A tyrosine in a loop, flanked by an aspartate and a second tyrosine, is the landmark of this site on a ubiquitin-like domain-containing protein from Thermoplasmata. The binder is an antibody Fv, and its starting design surrounds that ring with side chains from both VH and VL. Every structure and outcome here is computed, and none comes from a laboratory experiment.

Target sequence: MVRFTLKNITRDFSIRMDMPGDESIMEIRDTVEDYWGETDIVLVKDYYLLDFEKTVGEELADGDLVEIIPDPSMLRTSLYQVSER

Starting design: VH: DVQLQESGPSLVKPSQTLSLTCSVTGDSVSSGSWSWIRKFPGNRLEYMGYVSSDGRTRYNPSLKSRISITRDTSKNQYYLDLNSVTTEDTATYYCANGSPEYWGQGTLVTVSA VL: DIVLTQSPATLSVTPGNSVSLSCRASQSIIFVVHWYQQKSHESPRLLIKFTSILDSGIPSRFSGSGSGTDFTLSINSVETEDFGMYFCQQSYSFPRTFGGGTKLEIK

Co-folded model of the target and the binder:
Amino acid sequence: MVRFTLKNITRDFSIRMDMPGDESIMEIRDTVEDYWGETDIVLVKDYYLLDFEKTVGEELADGDLVEIIPDPSMLRTSLYQVSER
Amino acid sequence: DVQLQESGPSLVKPSQTLSLTCSVTGDSVSSGSWSWIRKFPGNRLEYMGYVSSDGRTRYNPSLKSRISITRDTSKNQYYLDLNSVTTEDTATYYCANGSPEYWGQGTLVTVSA
Amino acid sequence: DIVLTQSPATLSVTPGNSVSLSCRASQSIIFVVHWYQQKSHESPRLLIKFTSILDSGIPSRFSGSGSGTDFTLSINSVETEDFGMYFCQQSYSFPRTFGGGTKLEIK
């Protein structure tokens, strides 16, 4: 189990996460959507991007702070459409 | 409300170890990551490395085995040791959180015989 | 290491005019670039993170754009308090690296 803080800067709110180390980073994104309804986000630790294809144990350690950032590529340059979701 | 302040000598002789302290208030050094950054004469910034929340460190390869970053959670401080300094290590040294978002005021360290 | 090249090295501007500062990366950093301001005798101040997201308390006359290797910091209607050094920084790949800076000065 890895314990970390998940901070939503936009809502000025944090939650504590306790996840198995073999859990996908993508499951954090699903938690954000379920809890705050936010999609098209990236997750960062110390402004380094977390890889959604890796596990919690590969990317995170106990006491880490993970921040939710809106994905700038969805806002500026992408032909990508948020509405497809 | 996070504040960082560097302390240590302003003059170090070549071949000696440069040792600096960062005192942190408004947050715990056991939470998040804590960094050292330096600014050379001529405005070149170099990220030196960090100590993470679990105590692991990561160092800029340019500094190889010369650098050590440690912490004392009971004093809420973290430290820079830079071994075998030369005049090329003359710079203003900043402590900062890992991002960095909050910076100390910086301390000029001159390496001179 | 990823090299960030900032241009111009010095930019002279009359207050009230708008400017753009360039940061070019030696390889794609997608959007993982941040901008700092440093005034004389002060520590760096974070302005913009992840290309375009203003840090809390930063005036809206600052904006950022770009992707891949080419990034821009724009200041609309420069104020006298804006003069100083501007640095870009990438955190796409360790170690973090900074650009050489652009000095913004009064014309």

Residues are numbered sequentially along each chain, not by an antibody scheme. Antibody residues carry the prefix VH or VL, and the landmark is target Y47. Each variant is built on the current lead, the best design so far, and compared with it.

## VH D54T

The swap VH D54T is predicted to destabilize the complex severely. In the starting design, this CDR-H2 aspartate rests against target A61, while its neighbor VH S53 hydrogen bonds to the target's D62 backbone and to D64. The variant has no reliable docked structure, so its contacts cannot be read. Threonine removes a charge and adds a branch close to the backbone, and either change might disturb the loop. The starting design stays the current lead.

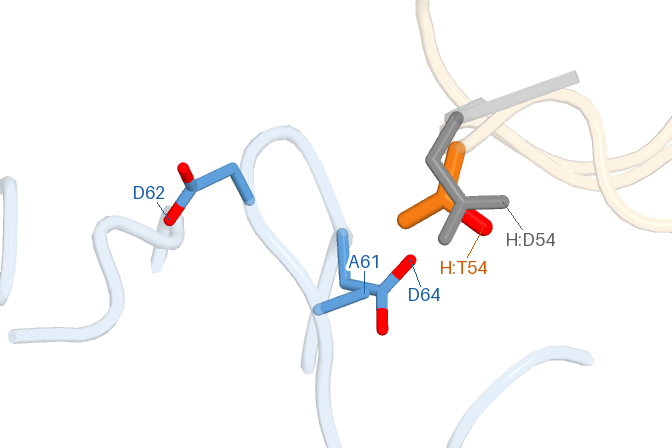
VH D54T is overlaid on the earlier design's pose near target A61, D62 and D64, with the old side chain gray, the new one orange and target residues blue. Only one of the repeated predictions is pictured each time, with dashes for its possible hydrogen bonds; the discussion ignores those that don't recur across predictions.

## VL F50W + I53W

With VL F50W + I53W, predicted binding is reduced. VL F50 in CDR-L2 lies against target V44, Y47 and I69, whereas VL I53 only grazes target I69 and P70. The model cannot place the double variant with confidence. Two tryptophans may be too bulky for a patch that phenylalanine already covers, although the pair does not reveal which is responsible. Neither is kept.

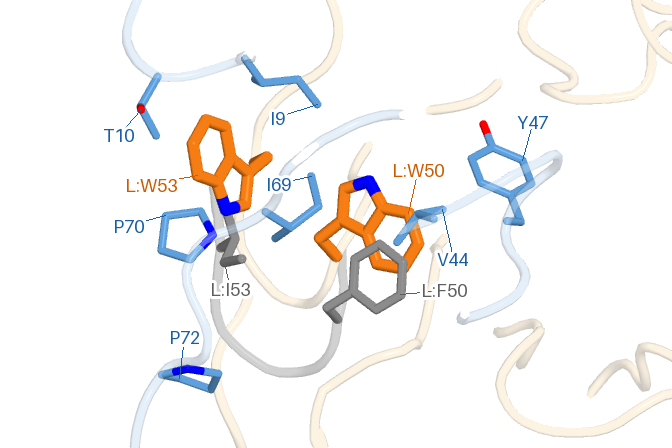
VL F50W + I53W is shown with target residues including V44, Y47, I69 and P70.

## VL R96F

VL R96F makes the antibody less likely to bind, by the model. This CDR-L3 arginine hydrogen bonds to the backbone of target D46 and to target Y48, and it also lies against the Y48 ring. Phenylalanine could in principle stack on a tyrosine, but it cannot donate a hydrogen bond, and the variant finds no convincing fit. The position probably needs arginine's polar tip as well as its bulk, and VL R96 stays.

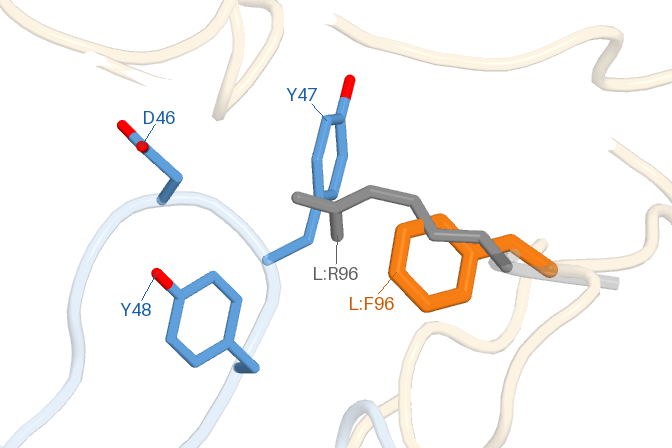
VL R96F is shown beside target D46, Y47 and Y48.

## VL V32P

The predicted effect of VL V32P is negative. The CDR-L1 valine makes a hydrophobic contact with target L49, and with proline the placement of the antibody becomes uncertain. Proline is also nonpolar, but it restricts the backbone and lacks an amide hydrogen, so it may reshape the loop that meets L49. The valine is retained.

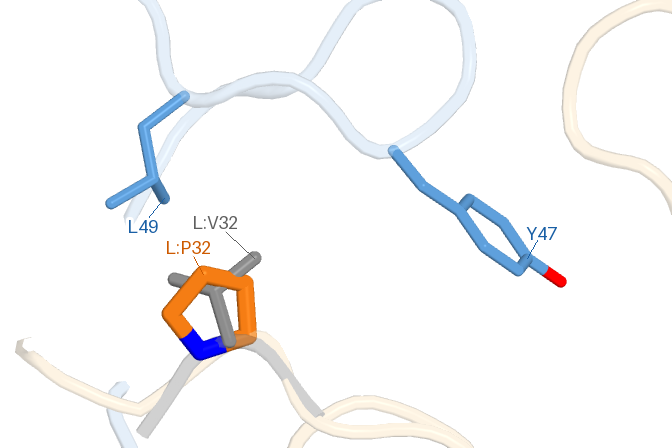
VL V32P is superimposed on the earlier design's pose, next to target Y47 and L49.

## VH S33N

VH S33N is predicted to be deleterious. The serine, in CDR-H1, hydrogen bonds to target D46, just before the central tyrosine. Asparagine can also donate hydrogen bonds, yet no dependable complex emerges. Its amide is larger and reaches farther than a serine hydroxyl, so it may not meet the aspartate at a suitable distance or angle. The swap is dropped.

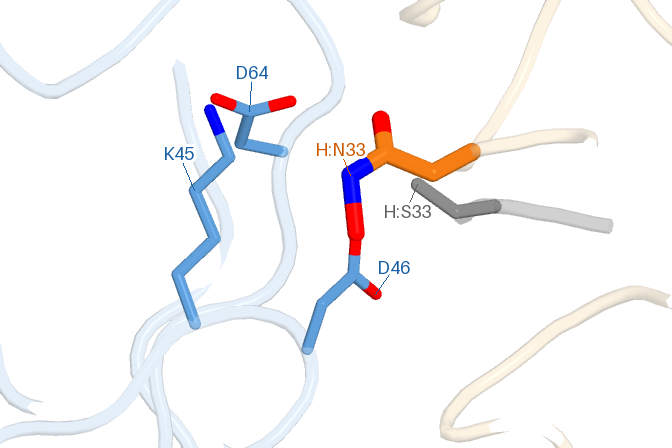
VH S33N is shown with target K45, D46 and D64.

## VH E101Y

Predicted binding is sharply reduced by VH E101Y. The CDR-H3 glutamate makes only a glancing contact with target Y47, and the tyrosine variant cannot be docked with any certainty. So faint a contact does not explain so large a loss. The current lead is unchanged.

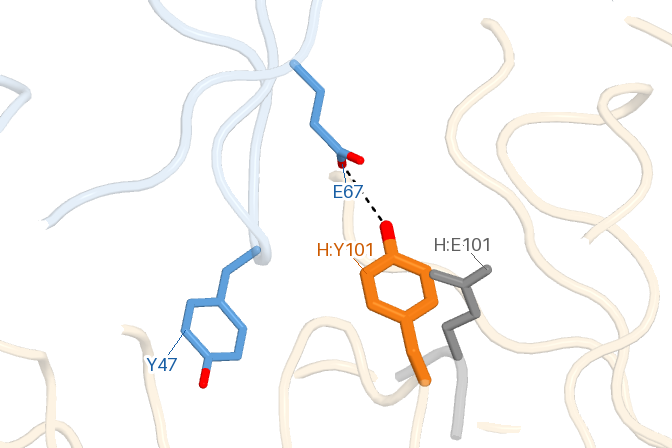
VH E101Y is shown near target Y47 and E67.

## VH D54A

For VH D54A, the predicted effect is negative, though milder than with threonine. Alanine trims away the carboxylate of the residue that meets target A61, and the binding geometry is again unresolved. Since alanine is small and unbranched, crowding alone is unlikely to account for both results. The aspartate seems to contribute something of its own, and it stays.

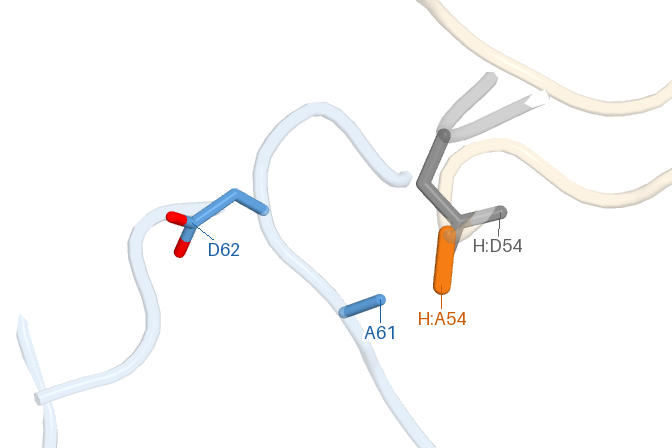
VH D54A is shown alongside target A61 and D62.

## VH S33G

The variant with VH S33G is less likely to bind, according to the model. Glycine removes the hydroxyl that bonds to target D46 and makes the backbone more flexible, and no well-defined complex results. With both a larger and a smaller residue faring worse, the likely requirement is a short hydrogen bond donor that just reaches the aspartate. VH S33 remains.

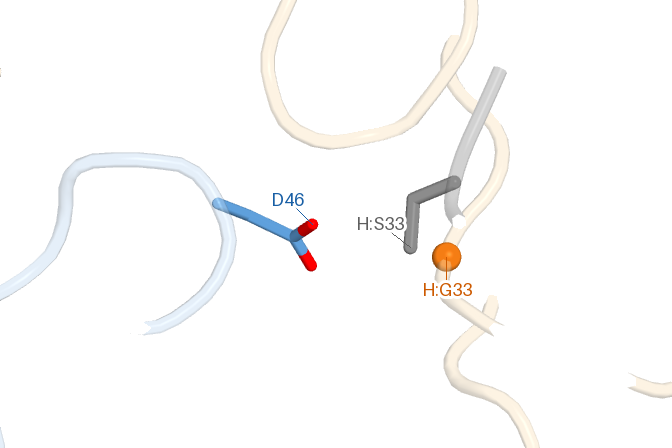
VH S33G is shown opposite target D46.

## VH D54V

VH D54V is predicted to destabilize the complex. Valine might seem a natural partner for the methyl group of target A61, but the model settles on no trustworthy arrangement. Threonine, alanine and valine all lack the carboxylate, which may help shape CDR-H2 or keep it well solvated. The contact with A61 does not explain this preference by itself. The starting design is still the current lead.

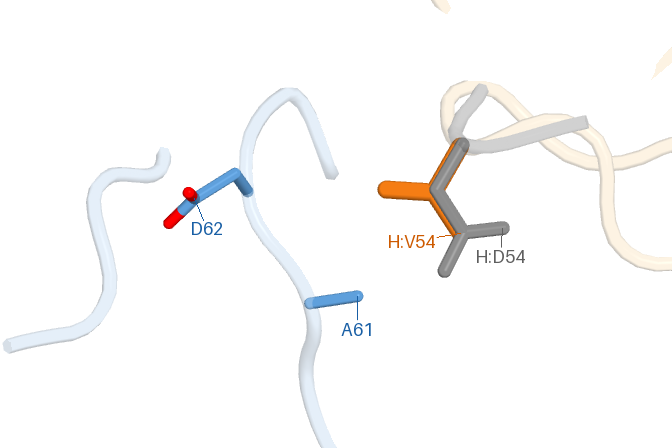
VH D54V is laid over the earlier design's pose, by target A61 and D62.

## VL F31Y

VL F31Y is predicted to be beneficial. In CDR-L1, the phenylalanine touches target V42, L49 and P72. Tyrosine keeps L49 and P72, gives up V42, and reaches S73 in the target's helix. The swap preserves a large ring against the nonpolar residues while adding a hydroxyl, which plausibly suits the more polar edge of the patch, although no new hydrogen bond is seen. This variant becomes the current lead.

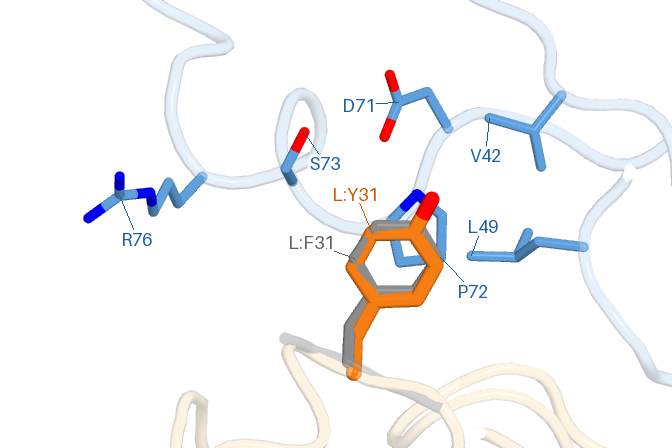
VL F31Y is shown among target V42, L49, D71, P72, S73 and R76.

## VH S31L + VL D55N

Predicted binding is improved by VH S31L + VL D55N. The CDR-H1 serine hardly reaches target G63, whereas leucine settles against it. Glycine has no side chain, so it leaves a stretch of backbone that a longer nonpolar group can cover.

VL position 55, in CDR-L2, has no persistent target contact as either residue. Removing its negative charge could still help near such an acidic site. The swaps are not tested separately, so neither can take the credit, and both enter the current lead.

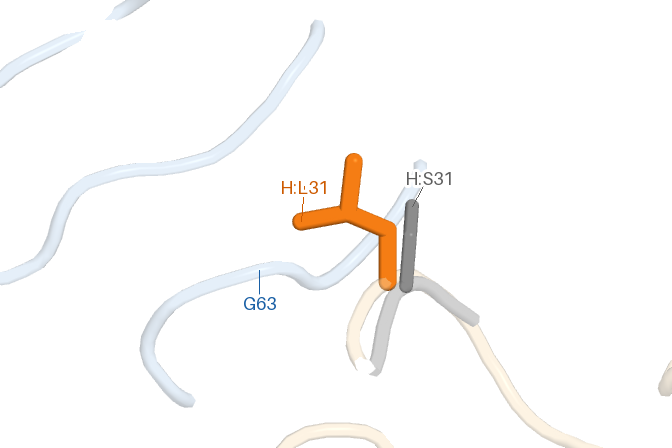
VH S31L is shown with target G63.

## VH T57A + VL S52I

Together, VH T57A + VL S52I are predicted to stabilize the complex. VH position 57, in CDR-H2, makes no lasting contact before or after. In CDR-L2, VL S52 only brushes target L75, but isoleucine nestles against target P72, L75, R76, T77 and S78. Its backbone also hydrogen bonds to target S78 and to the backbone of target L79, and VL F50 gains a contact with target P72.

A larger hydrophobic side chain plausibly suits the proline and leucine of this helix. That is the visible change, but a contribution from VH T57A cannot be excluded. Both swaps are carried forward.

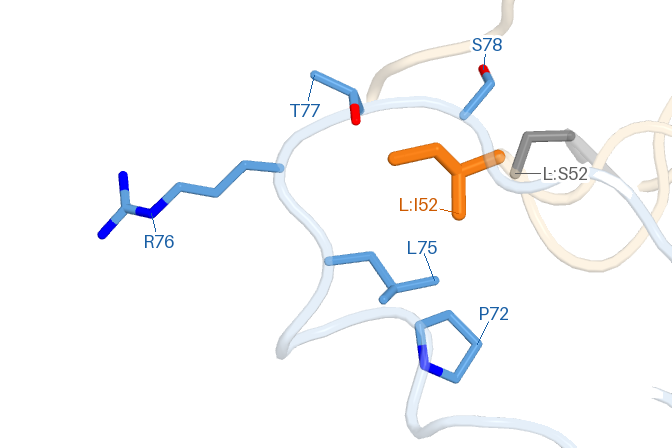
VL S52I is shown against target P72, L75, R76, T77 and S78.

## VH P100L

The predicted effect of VH P100L is positive. Neither proline nor leucine holds a steady contact with the target from this CDR-H3 position, but the surroundings shift. VH S99 now touches target D46 as well as Y47, and VL I53 comes to rest on target I69. VH E101 also ends up near target E67, an unfavorable pairing of negative charges.

Replacing proline may free the loop to seat its neighbors better, by enough to outweigh that repulsion. The variant takes over as the current lead.

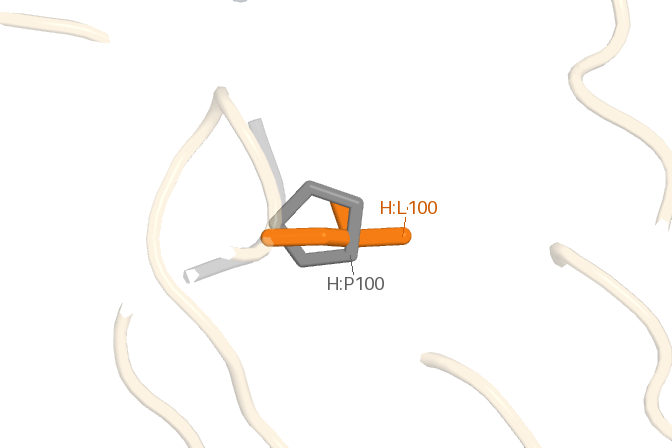
VH P100L is shown with no target residue close enough to be drawn.

## VH E101Y + VL S91A

The combination VH E101Y + VL S91A is predicted to be deleterious. Tyrosine removes the like-charge pairing with target E67 and lies against target E84 instead. In CDR-L3, VL S91 hydrogen bonds to the backbone of target Y47 and touches both Y47 and Y48, while alanine keeps only the Y48 contact.

The neighbors rearrange as well. VL H34 bonds to the Y47 backbone, VL K49 bonds to Y47, and the VL I52 backbone recovers a bond to target S78, but VL L46 loses touch with Y47. These new bonds apparently do not compensate. Losing the serine hydroxyl is one plausible cause, yet VH E101Y also fared badly alone on the starting design, so the blame cannot be pinned on VL S91A. Neither swap is adopted.

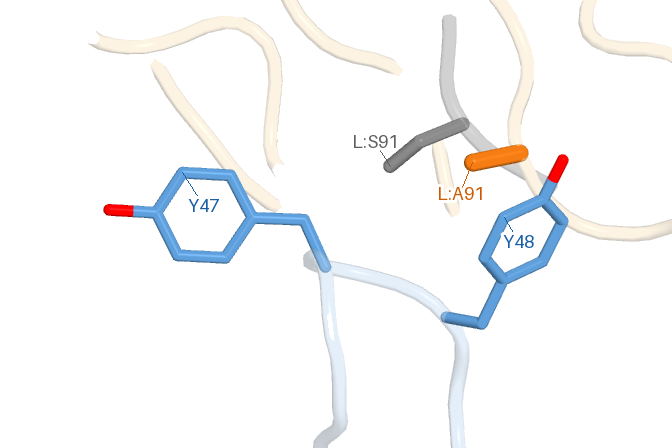
VL S91A is shown next to target Y47 and Y48.

## VH S99T + VL Y31H

With VH S99T + VL Y31H, the antibody is far less likely to bind, by the model. In the current lead, VH S99 sits against target D46 and Y47, and VL Y31 covers target L49, P72 and S73. The variant yields no credible docking. Threonine's extra methyl may crowd the center of the site, while histidine offers a smaller, more polar ring than either phenylalanine or tyrosine. Either or both could be responsible, and both are discarded.

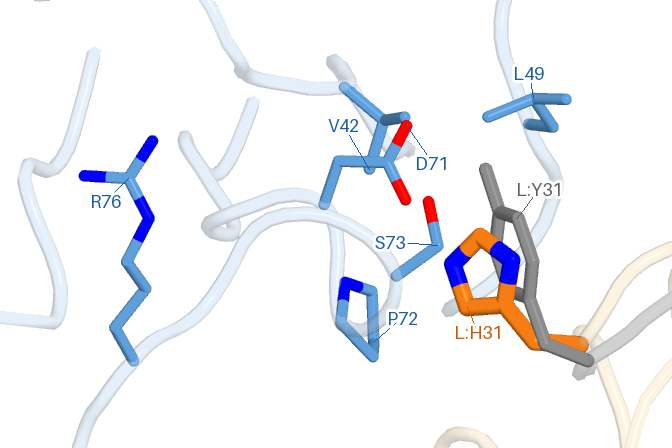
VL Y31H is shown with target V42, L49, D71, P72, S73 and R76.

## The resulting design

The best design overall is the variant that introduced VH P100L. It carries VH S31L + T57A + P100L and VL F31Y + S52I + D55N. Its predicted binding is greatly improved over the start, and its interface is modelled with confidence.

Final design: VH: DVQLQESGPSLVKPSQTLSLTCSVTGDSVSLGSWSWIRKFPGNRLEYMGYVSSDGRARYNPSLKSRISITRDTSKNQYYLDLNSVTTEDTATYYCANGSLEYWGQGTLVTVSA VL: DIVLTQSPATLSVTPGNSVSLSCRASQSIIYVVHWYQQKSHESPRLLIKFTIILNSGIPSRFSGSGSGTDFTLSINSVETEDFGMYFCQQSYSFPRTFGGGTKLEIK

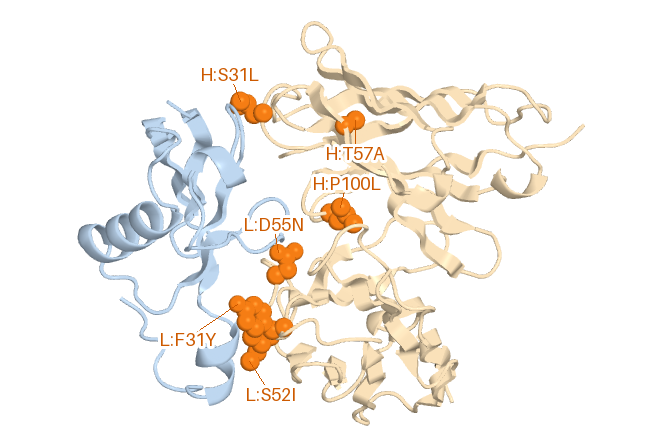
The whole final complex is shown with the target pale blue, the binder pale orange and the side chains that differ from the start as orange spheres.

## What this target wants

The predictions favor a close fit around target D46, Y47 and Y48. In the final design, Y47 is enclosed by VL H34, L46, K49, F50 and S91 and by VH S99, while Y48 meets VL S91, F94 and R96. The hydrogen bonds here come from short hydroxyls, with VH S33 bonding to D46 and VL S91 to the Y47 backbone, and from the long VL R96, which reaches the D46 backbone.

Beside this core, the model prefers nonpolar cover. That means a large aromatic ring, best as tyrosine, at VL 31 and valine at VL 32 for target L49. It also means phenylalanine at VL 50 and isoleucines at VL 52 and 53 for the surface running from target V44 and I69 to P72, L75 and R76. At the target's D62 to D64 loop, the favored design has hydrogen bonds from VH S53 and the VH G32 backbone, with VH L31 over G63. Some of these residues are never varied or arrive in pairs, so their individual worth is less certain.

The predictions argue against replacing VH D54, VH S33 or VL R96, and against proline at VL 32, paired tryptophans in CDR-L2, and VH S99T combined with VL Y31H. They also disfavor tyrosine at VH 101, even where it removes a charge repulsion. What they favor is keeping the polar core intact, extending contact at its rim, and allowing swaps such as VH P100L that appear to act through their neighbors.